Biochemist: The target is the gammaproteobacterial UPF0235 protein BegalDRAFT_0095: MTFYRWDGADLILSVHVQPRASQTNIVGVHQDRLKIRTTATPVDGQANAELIKLLAKTFGVAKSHITLLQGDTSREKRFKIQSPRQLPPFIEKNE

The starting binder is a nanobody, numbered sequentially along its chain: EVQLVESGGGLVQPGGSLRLSCAASGFTISSYFMAWFRQAPGKEREFVAESTPEGIELYGASVVGRFTMSRDDSKNTVYLQMNSLRAEDTAVYYCAATRERRGGYKYEYWGQGTLVTVSS

The predicted pose of the binder on its target:
Amino acid sequence: MTFYRWDGADLILSVHVQPRASQTNIVGVHQDRLKIRTTATPVDGQANAELIKLLAKTFGVAKSHITLLQGDTSREKRFKIQSPRQLPPFIEKNE
Amino acid sequence: EVQLVESGGGLVQPGGSLRLSCAASGFTISSYFMAWFRQAPGKEREFVAESTPEGIELYGASVVGRFTMSRDDSKNTVYLQMNSLRAEDTAVYYCAATRERRGGYKYEYWGQGTLVTVSS
């Protein structure tokens, strides 16, 4: 199973968050999740905001095109990315 | 005409470090997705790292935490700093570039490669 699936033109992305890191960045694919380190603590919305910022840059979309579907306070999160304009090499298009 | 020229390969002991360079000509790297791949004998080409125009760095699972990619726009060059090298890192390392990133391992330009051998 992969860490992503397509819902039409939208990308559903399963993420595992490692908090309190020295940098916020994508670490790699771990099992069925994309591992992302964040400098934020897991409390409140700071970690989610940093993740959305990173994902927006990675997929070439505005932050408003990214929706947190699950895991508001959890390390296991799921995001919807509307019509991504660019893809990292480890994600393949739904075509 | 576009060229990517890798350099810095060689023989290194396990646990050692090596820094690869890829000098680009015929285009300006600042707006390009720049990447490193490697291919060991008898194996498929493997994604190592990518640096995006927006300053995001992505790594393959086998190298994350040990390798660091960087760019120097003033020299039109990208680098791959390889630390904690293992025998499994032995491969020909290729530089690649593309203007558009639409997923998969599809790049417009490829270098000739530089050999890295990790052996005692």

Where does it sit?

Structural biologist: Mainly on the target loop from Gln86 to Ile91, also reaching the target's strand residue Val27 and helix residue Lys57. Every structure and binding effect here is computed, not measured.

Biochemist: Binder Leu58, in CDR2, rests against target Pro88 and Phe90, while Tyr107, in CDR3, grazes target Pro89. Is the L58Y, Y107H variant predicted to be tighter or looser?

Structural biologist: Looser, by prediction, with no reliable placement on the target. Tyrosine may fit leucine's space poorly, but either substitution could be responsible. The starting design remains the current lead.

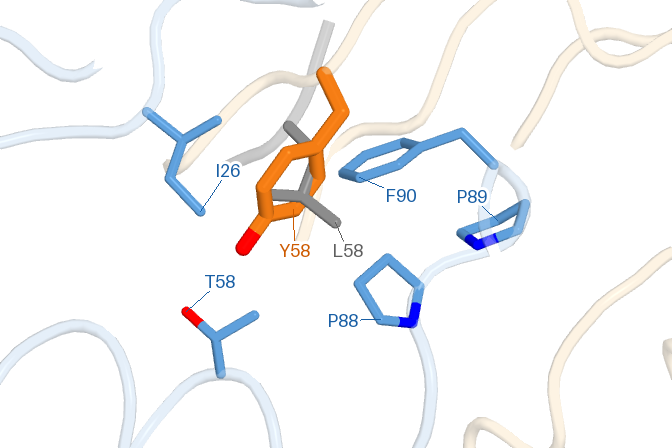
L58Y near target Pro88 and Phe90, with the old side chain gray, the new one orange and target residues blue. In every panel, a dashed line is a polar contact in that particular model; the text follows the consensus of the predictions, so the two can differ.

Biochemist: Binder Phe33, in CDR1, lies against target Gln86, and Gly103 brushes target Leu87, Pro88 and Ile91. Is weaker binding predicted with F33S and G103I?

Structural biologist: Yes, weaker binding is predicted. The geometry is uncertain, though losing a ring or crowding the loop could each hurt.

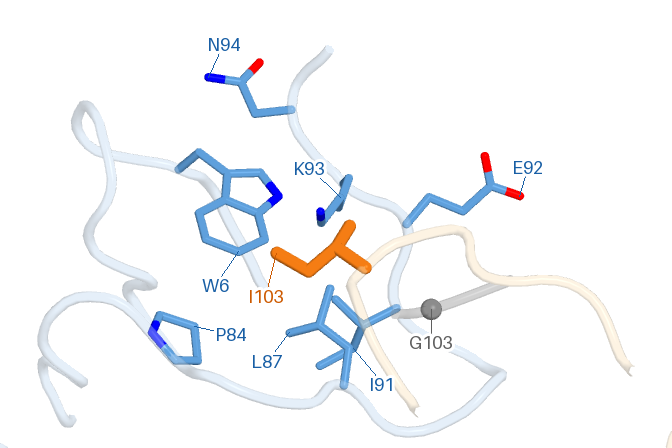
G103I laid onto the earlier pose, near target Leu87 and Ile91.

Biochemist: Binder Tyr59 has no steady contact, and Tyr105 leans on target Pro89. Is Y59Q with Y105K expected to engage the target more strongly?

Structural biologist: Yes, far more strongly in the prediction, making this the current lead. Gln59 hydrogen-bonds to target Asn25 and pairs its backbone with target Ile26 and Gly28, while Lys105 has no steady partner. The strand pairing plausibly explains the gain, though neither substitution appears alone.

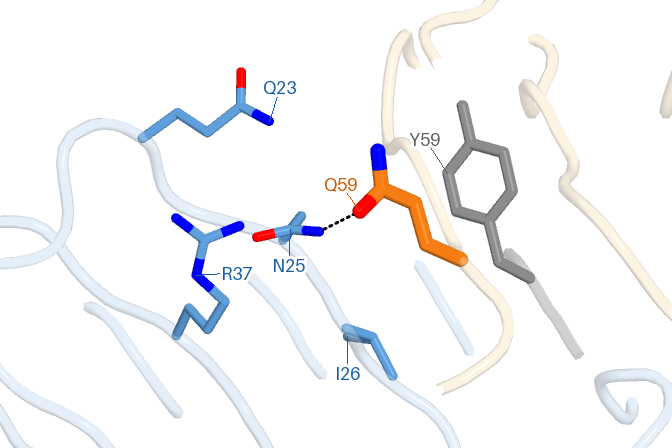
Y59Q beside target Asn25 and Ile26.

Biochemist: Binder Ile56 now nestles against Leu54 and Lys57 of the target helix, and Arg99 skims target Gln86. Is modelled binding preserved with I56L and R99E?

Structural biologist: No, predicted binding is reduced. Leu56 keeps only target Leu54, while Glu99 stays marginal. Leucine's different branching may suit the helix less well.

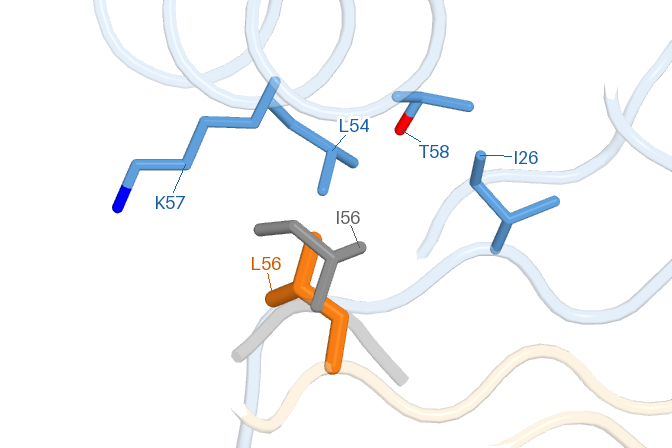
I56L beside target Leu54 and Lys57.

Biochemist: Binder Glu57 pairs backbones with target Ile26. Binder Arg101 hydrogen-bonds to target Thr58, Gln86 and Leu87, and lies along target residues 86 to 88. Is the E57S, R101K variant computed to be tighter or looser?

Structural biologist: Far looser, as modelled, with no dependable arrangement. Lysine keeps the charge but lacks arginine's flat, hydrogen-bonding guanidinium group. That may matter, but so may the serine.

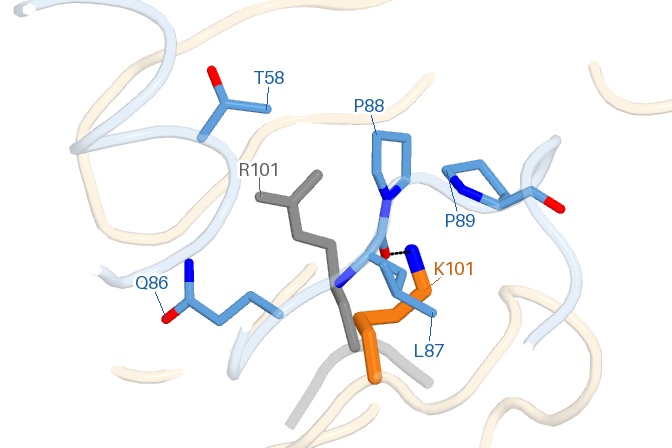
R101K near target Thr58, Gln86 and Leu87.

Biochemist: Is weaker binding predicted for E57M, at that backbone pairing, together with R99E, on the fringe of target Gln86?

Structural biologist: No, comparable binding is expected, so the current lead stays. Met57 keeps the backbone bond and Glu99 remains peripheral. Neither original charge seems essential, which points to I56L in the earlier loss with R99E.

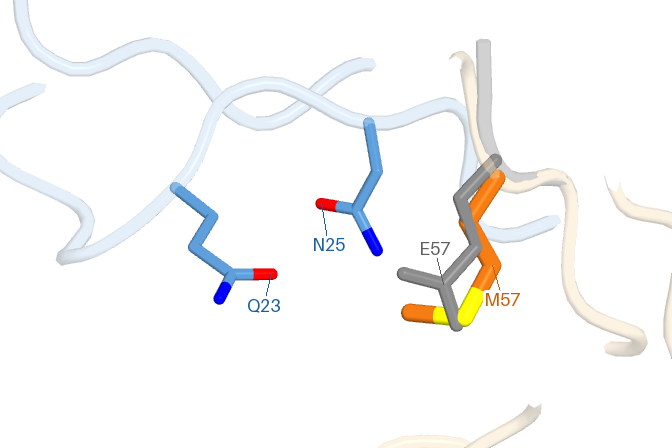
E57M near target Gln23 and Asn25.

Biochemist: Binder Phe33 meets target Gln86, and Gly104 forms backbone hydrogen bonds with target Pro89 and Ile91. Will F33N and G104Y strengthen the modelled engagement?

Structural biologist: No, it is predicted to be far weaker, and no convincing complex emerges. Glycine allows close approach and unusual backbone angles, which those bonds may need, although the missing Phe33 ring could also contribute.

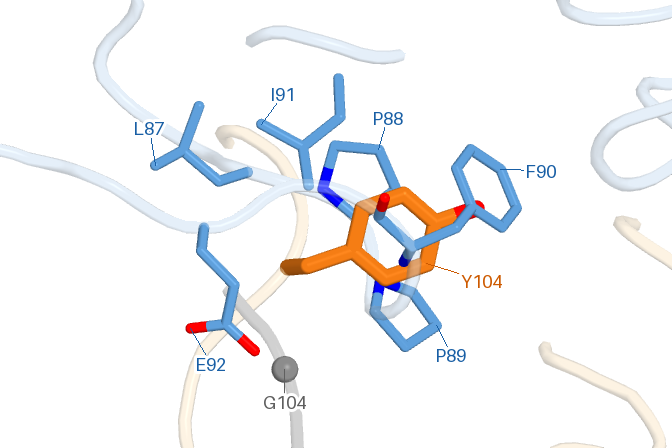
G104Y laid onto the earlier pose, near target Pro89 and Ile91.

Biochemist: F33L changes that same ring over target Gln86, and E54S replaces a glutamate just reaching target Lys57. Is predicted binding preserved?

Structural biologist: No, computed binding falls sharply, leaving the contacts uncertain. Since binder Glu54 touches so little, I suspect leucine cannot replace the flat aromatic surface.

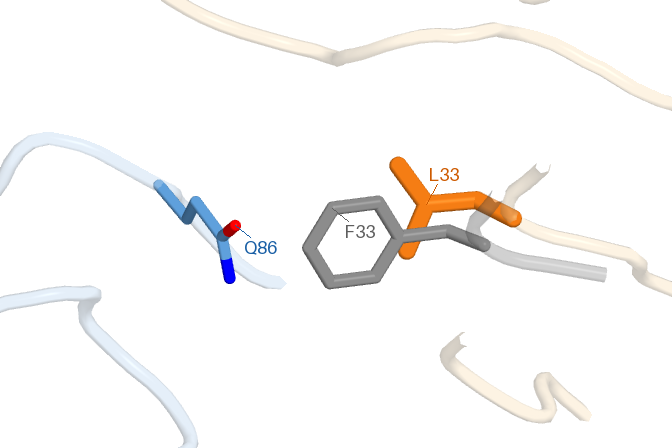
F33L beside target Gln86.

Biochemist: Binder Leu58 sits against target Phe90, and Gly104 bonds to the target loop's backbone. Is the predicted complex tighter or looser with L58N and G104S?

Structural biologist: Much looser, by prediction, without a trustworthy placement. Polar asparagine may be a poor partner for phenylalanine, and serine may crowd the loop.

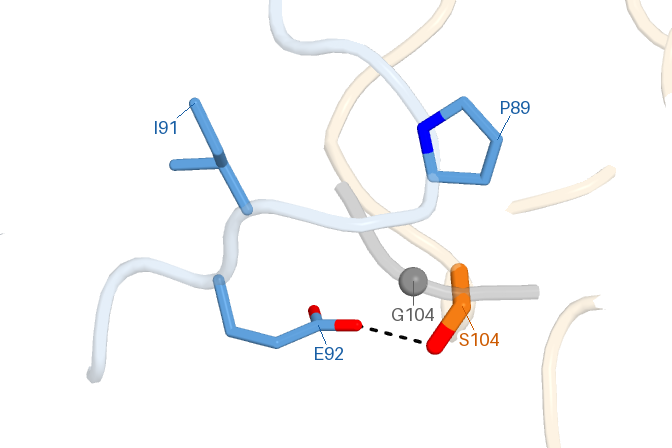
G104S near target Pro89 and Ile91.

Biochemist: L58E and Q59L alter the residues touching target Phe90 and the target strand, respectively. Is this variant expected to bind less well?

Structural biologist: Yes, far weaker binding is predicted, with the geometry unresolved. Burying a charge against target Phe90 is probably costly, and leucine cannot make glutamine's side-chain hydrogen bonds.

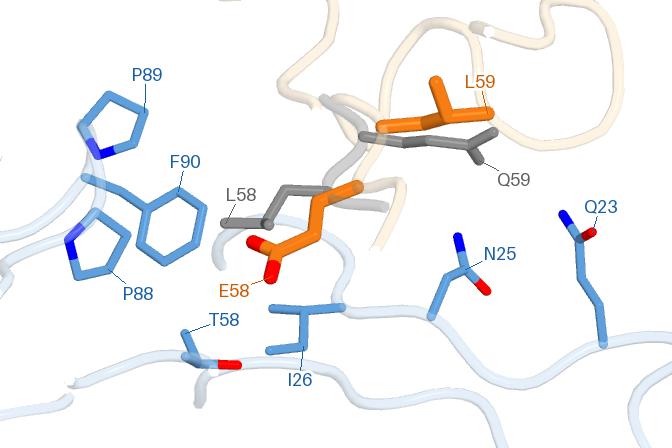
L58E and Q59L laid onto the earlier pose, near target Asn25, Ile26 and Phe90.

Biochemist: Will L58H, against target Phe90, and G104A, at the bonds to target Pro89 and Ile91, give stronger predicted engagement?

Structural biologist: No, modelled binding is far weaker, and the nanobody has no clear position. Even a methyl group may be too much at 104, though the more polar histidine could also be responsible.

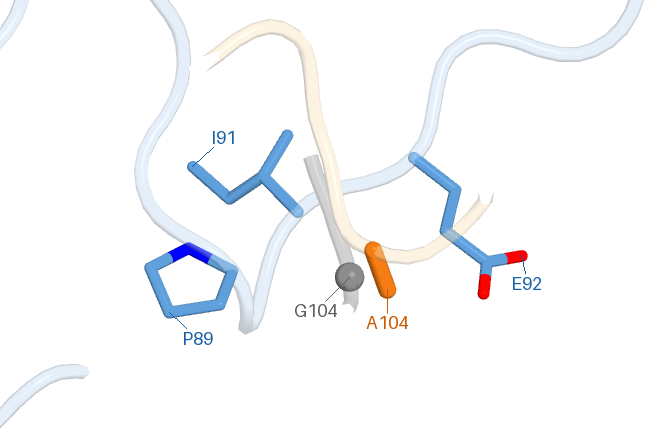
G104A near target Pro89 and Ile91.

Biochemist: Is computed binding preserved when L58Y, at the target Phe90 contact, accompanies R102M, replacing an arginine that grazes target Leu87?

Structural biologist: No, it is predicted to drop greatly, with no contacts I can trust. Both variants carrying Tyr58 lose, suggesting that size and shape matter there alongside hydrophobicity.

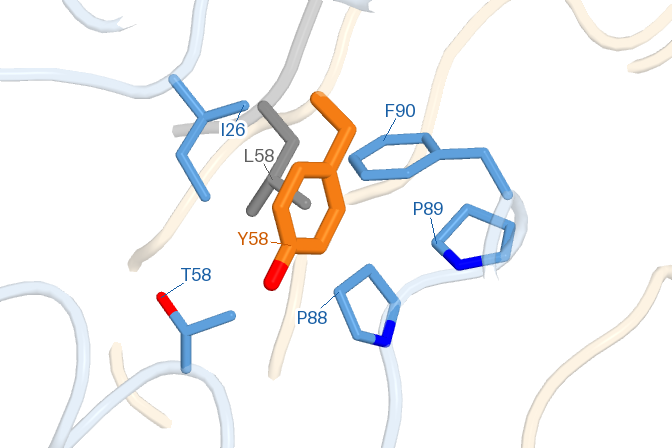
L58Y near target Ile26, Pro88 and Phe90.

Biochemist: Binder Glu54 and Glu100 only brush target Lys57 and Gln86, respectively. Is the E54D, E100T variant predicted to be tighter or looser?

Structural biologist: Tighter, as computed, and it becomes the current lead. Asp54 still brushes target Lys57, Thr100 skims target Arg85 and Gln86, and binder Gly104 loses its bond to target Pro89. These contacts don't explain the gain.

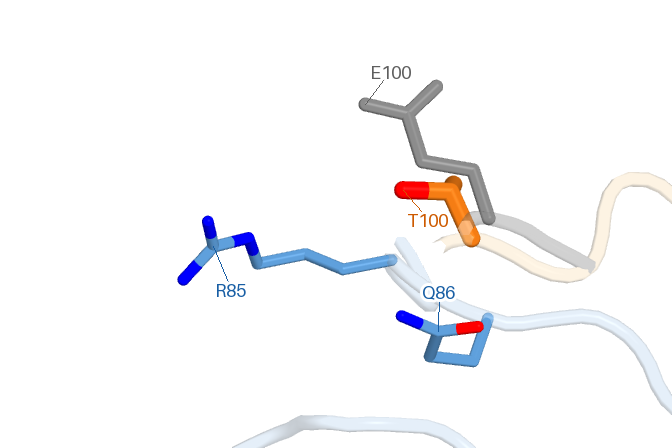
E100T near target Arg85 and Gln86.

Biochemist: Binder Ile56 rests on target Leu54 and Lys57, while Thr100 makes those light contacts. Is I56L with T100R expected to bind less well?

Structural biologist: Yes, weaker binding is predicted. Both positions keep their partners, and binder Gly104 even regains target Pro89, so the contacts offer no clear cause.

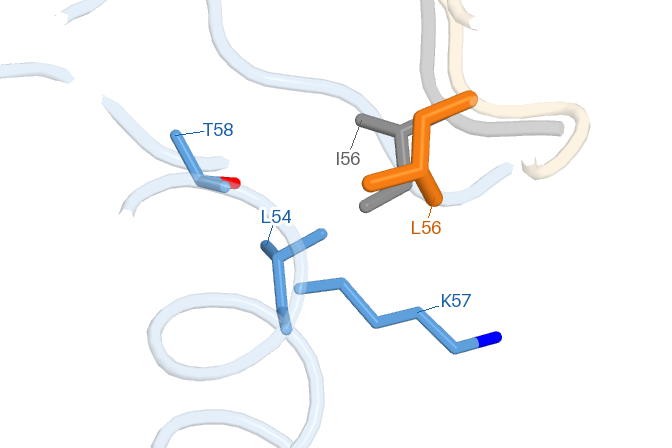
I56L near target Leu54, Lys57 and Thr58.

Biochemist: Will E57T, at the backbone pairing with target Ile26, and T100R, beside target Arg85 and Gln86, strengthen modelled binding?

Structural biologist: No, it is predicted to weaken greatly. Thr57 loses the pairing and merely grazes target Asn25 and Ile26. Arg100 has no steady contact, though binder Gly104 again bonds to target Pro89. Disturbed strand pairing is a plausible cause.

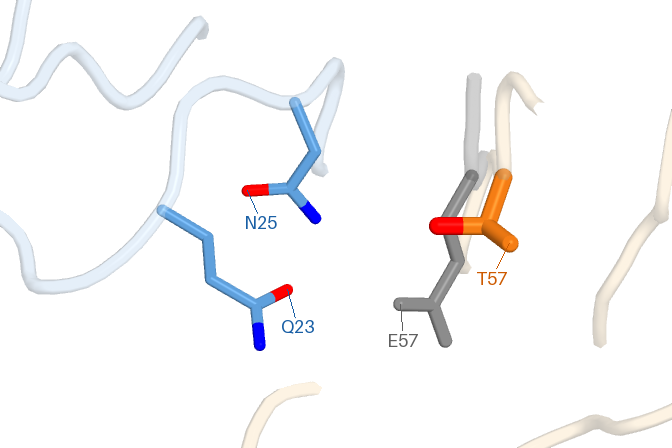
E57T near target Gln23 and Asn25.

Biochemist: Is predicted binding preserved with I56L, against the target helix, plus E57T, at the bond to target Ile26?

Structural biologist: No, modelled binding is reduced. Leu56 retains target Leu54 and Lys57, but Thr57 again loses the backbone bond. Methionine keeps it, so a long, unbranched side chain may suit position 57.

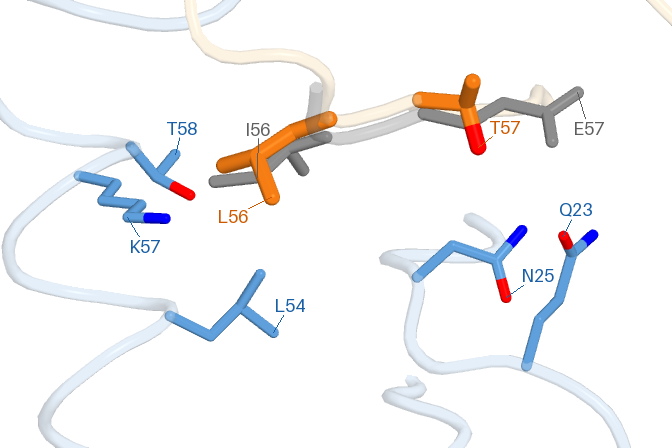
I56L and E57T near target Asn25, Leu54 and Lys57.

Biochemist: Binder Arg99 and Arg102 lightly touch target Gln86 and Leu87, respectively. Is the modelled complex tighter or looser with R99S and R102I?

Structural biologist: Far looser in the prediction, with no well-defined arrangement. Such slight contacts don't account for that, though CDR3 might change shape.

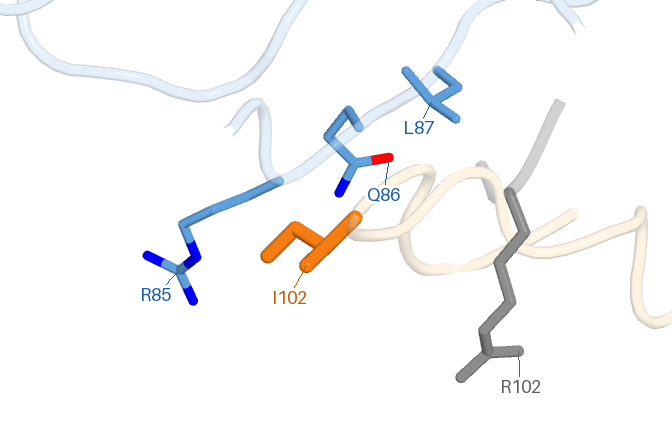
R102I laid onto the earlier pose, near target Arg85, Gln86 and Leu87.

Biochemist: Which design is best overall?

Structural biologist: The one carrying E54D, Y59Q, E100T and Y105K: EVQLVESGGGLVQPGGSLRLSCAASGFTISSYFMAWFRQAPGKEREFVAESTPDGIELQGASVVGRFTMSRDDSKNTVYLQMNSLRAEDTAVYYCAATRTRRGGKKYEYWGQGTLVTVSS

It is predicted to bind far better than the starting design, with moderate confidence in its interface.

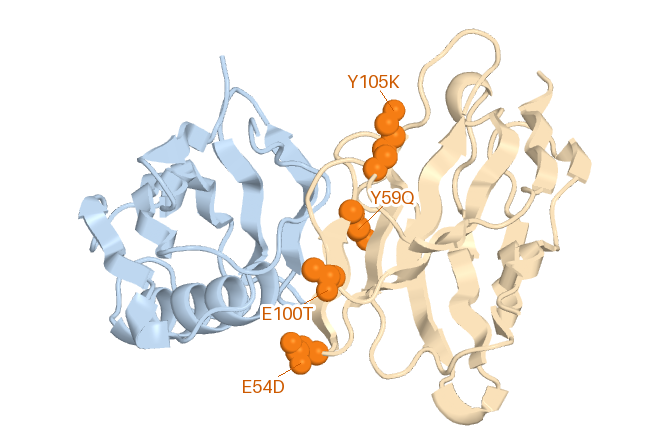
The final complex, with the target pale blue, the binder pale orange and side chains that differ from the start as orange spheres.

Biochemist: What does this target want from a binder?

Structural biologist: The predictions favor backbone pairing in two places: binder residues 57 and 59 with the target strand at Ile26 and Gly28, and binder Arg101, Gly103 and Gly104 with the target loop at Leu87 and Ile91. The favored residues are glutamate or methionine at 57, glutamine at 59, arginine at 101 and glycine at 103 and 104.

Around those bonds, they favor close-fitting nonpolar side chains: binder Ile56 on the target helix, Leu58 against target Ile26 and Phe90, Phe33 on target Gln86, and framework Phe47 on target Pro89 and Phe90.

They argue against leucine at binder position 56, threonine at 57, polar or aromatic residues at 58, and replacing Phe33, Arg101, Arg102 or either glycine. Because the substitutions all come in pairs, each single-position preference remains an inference.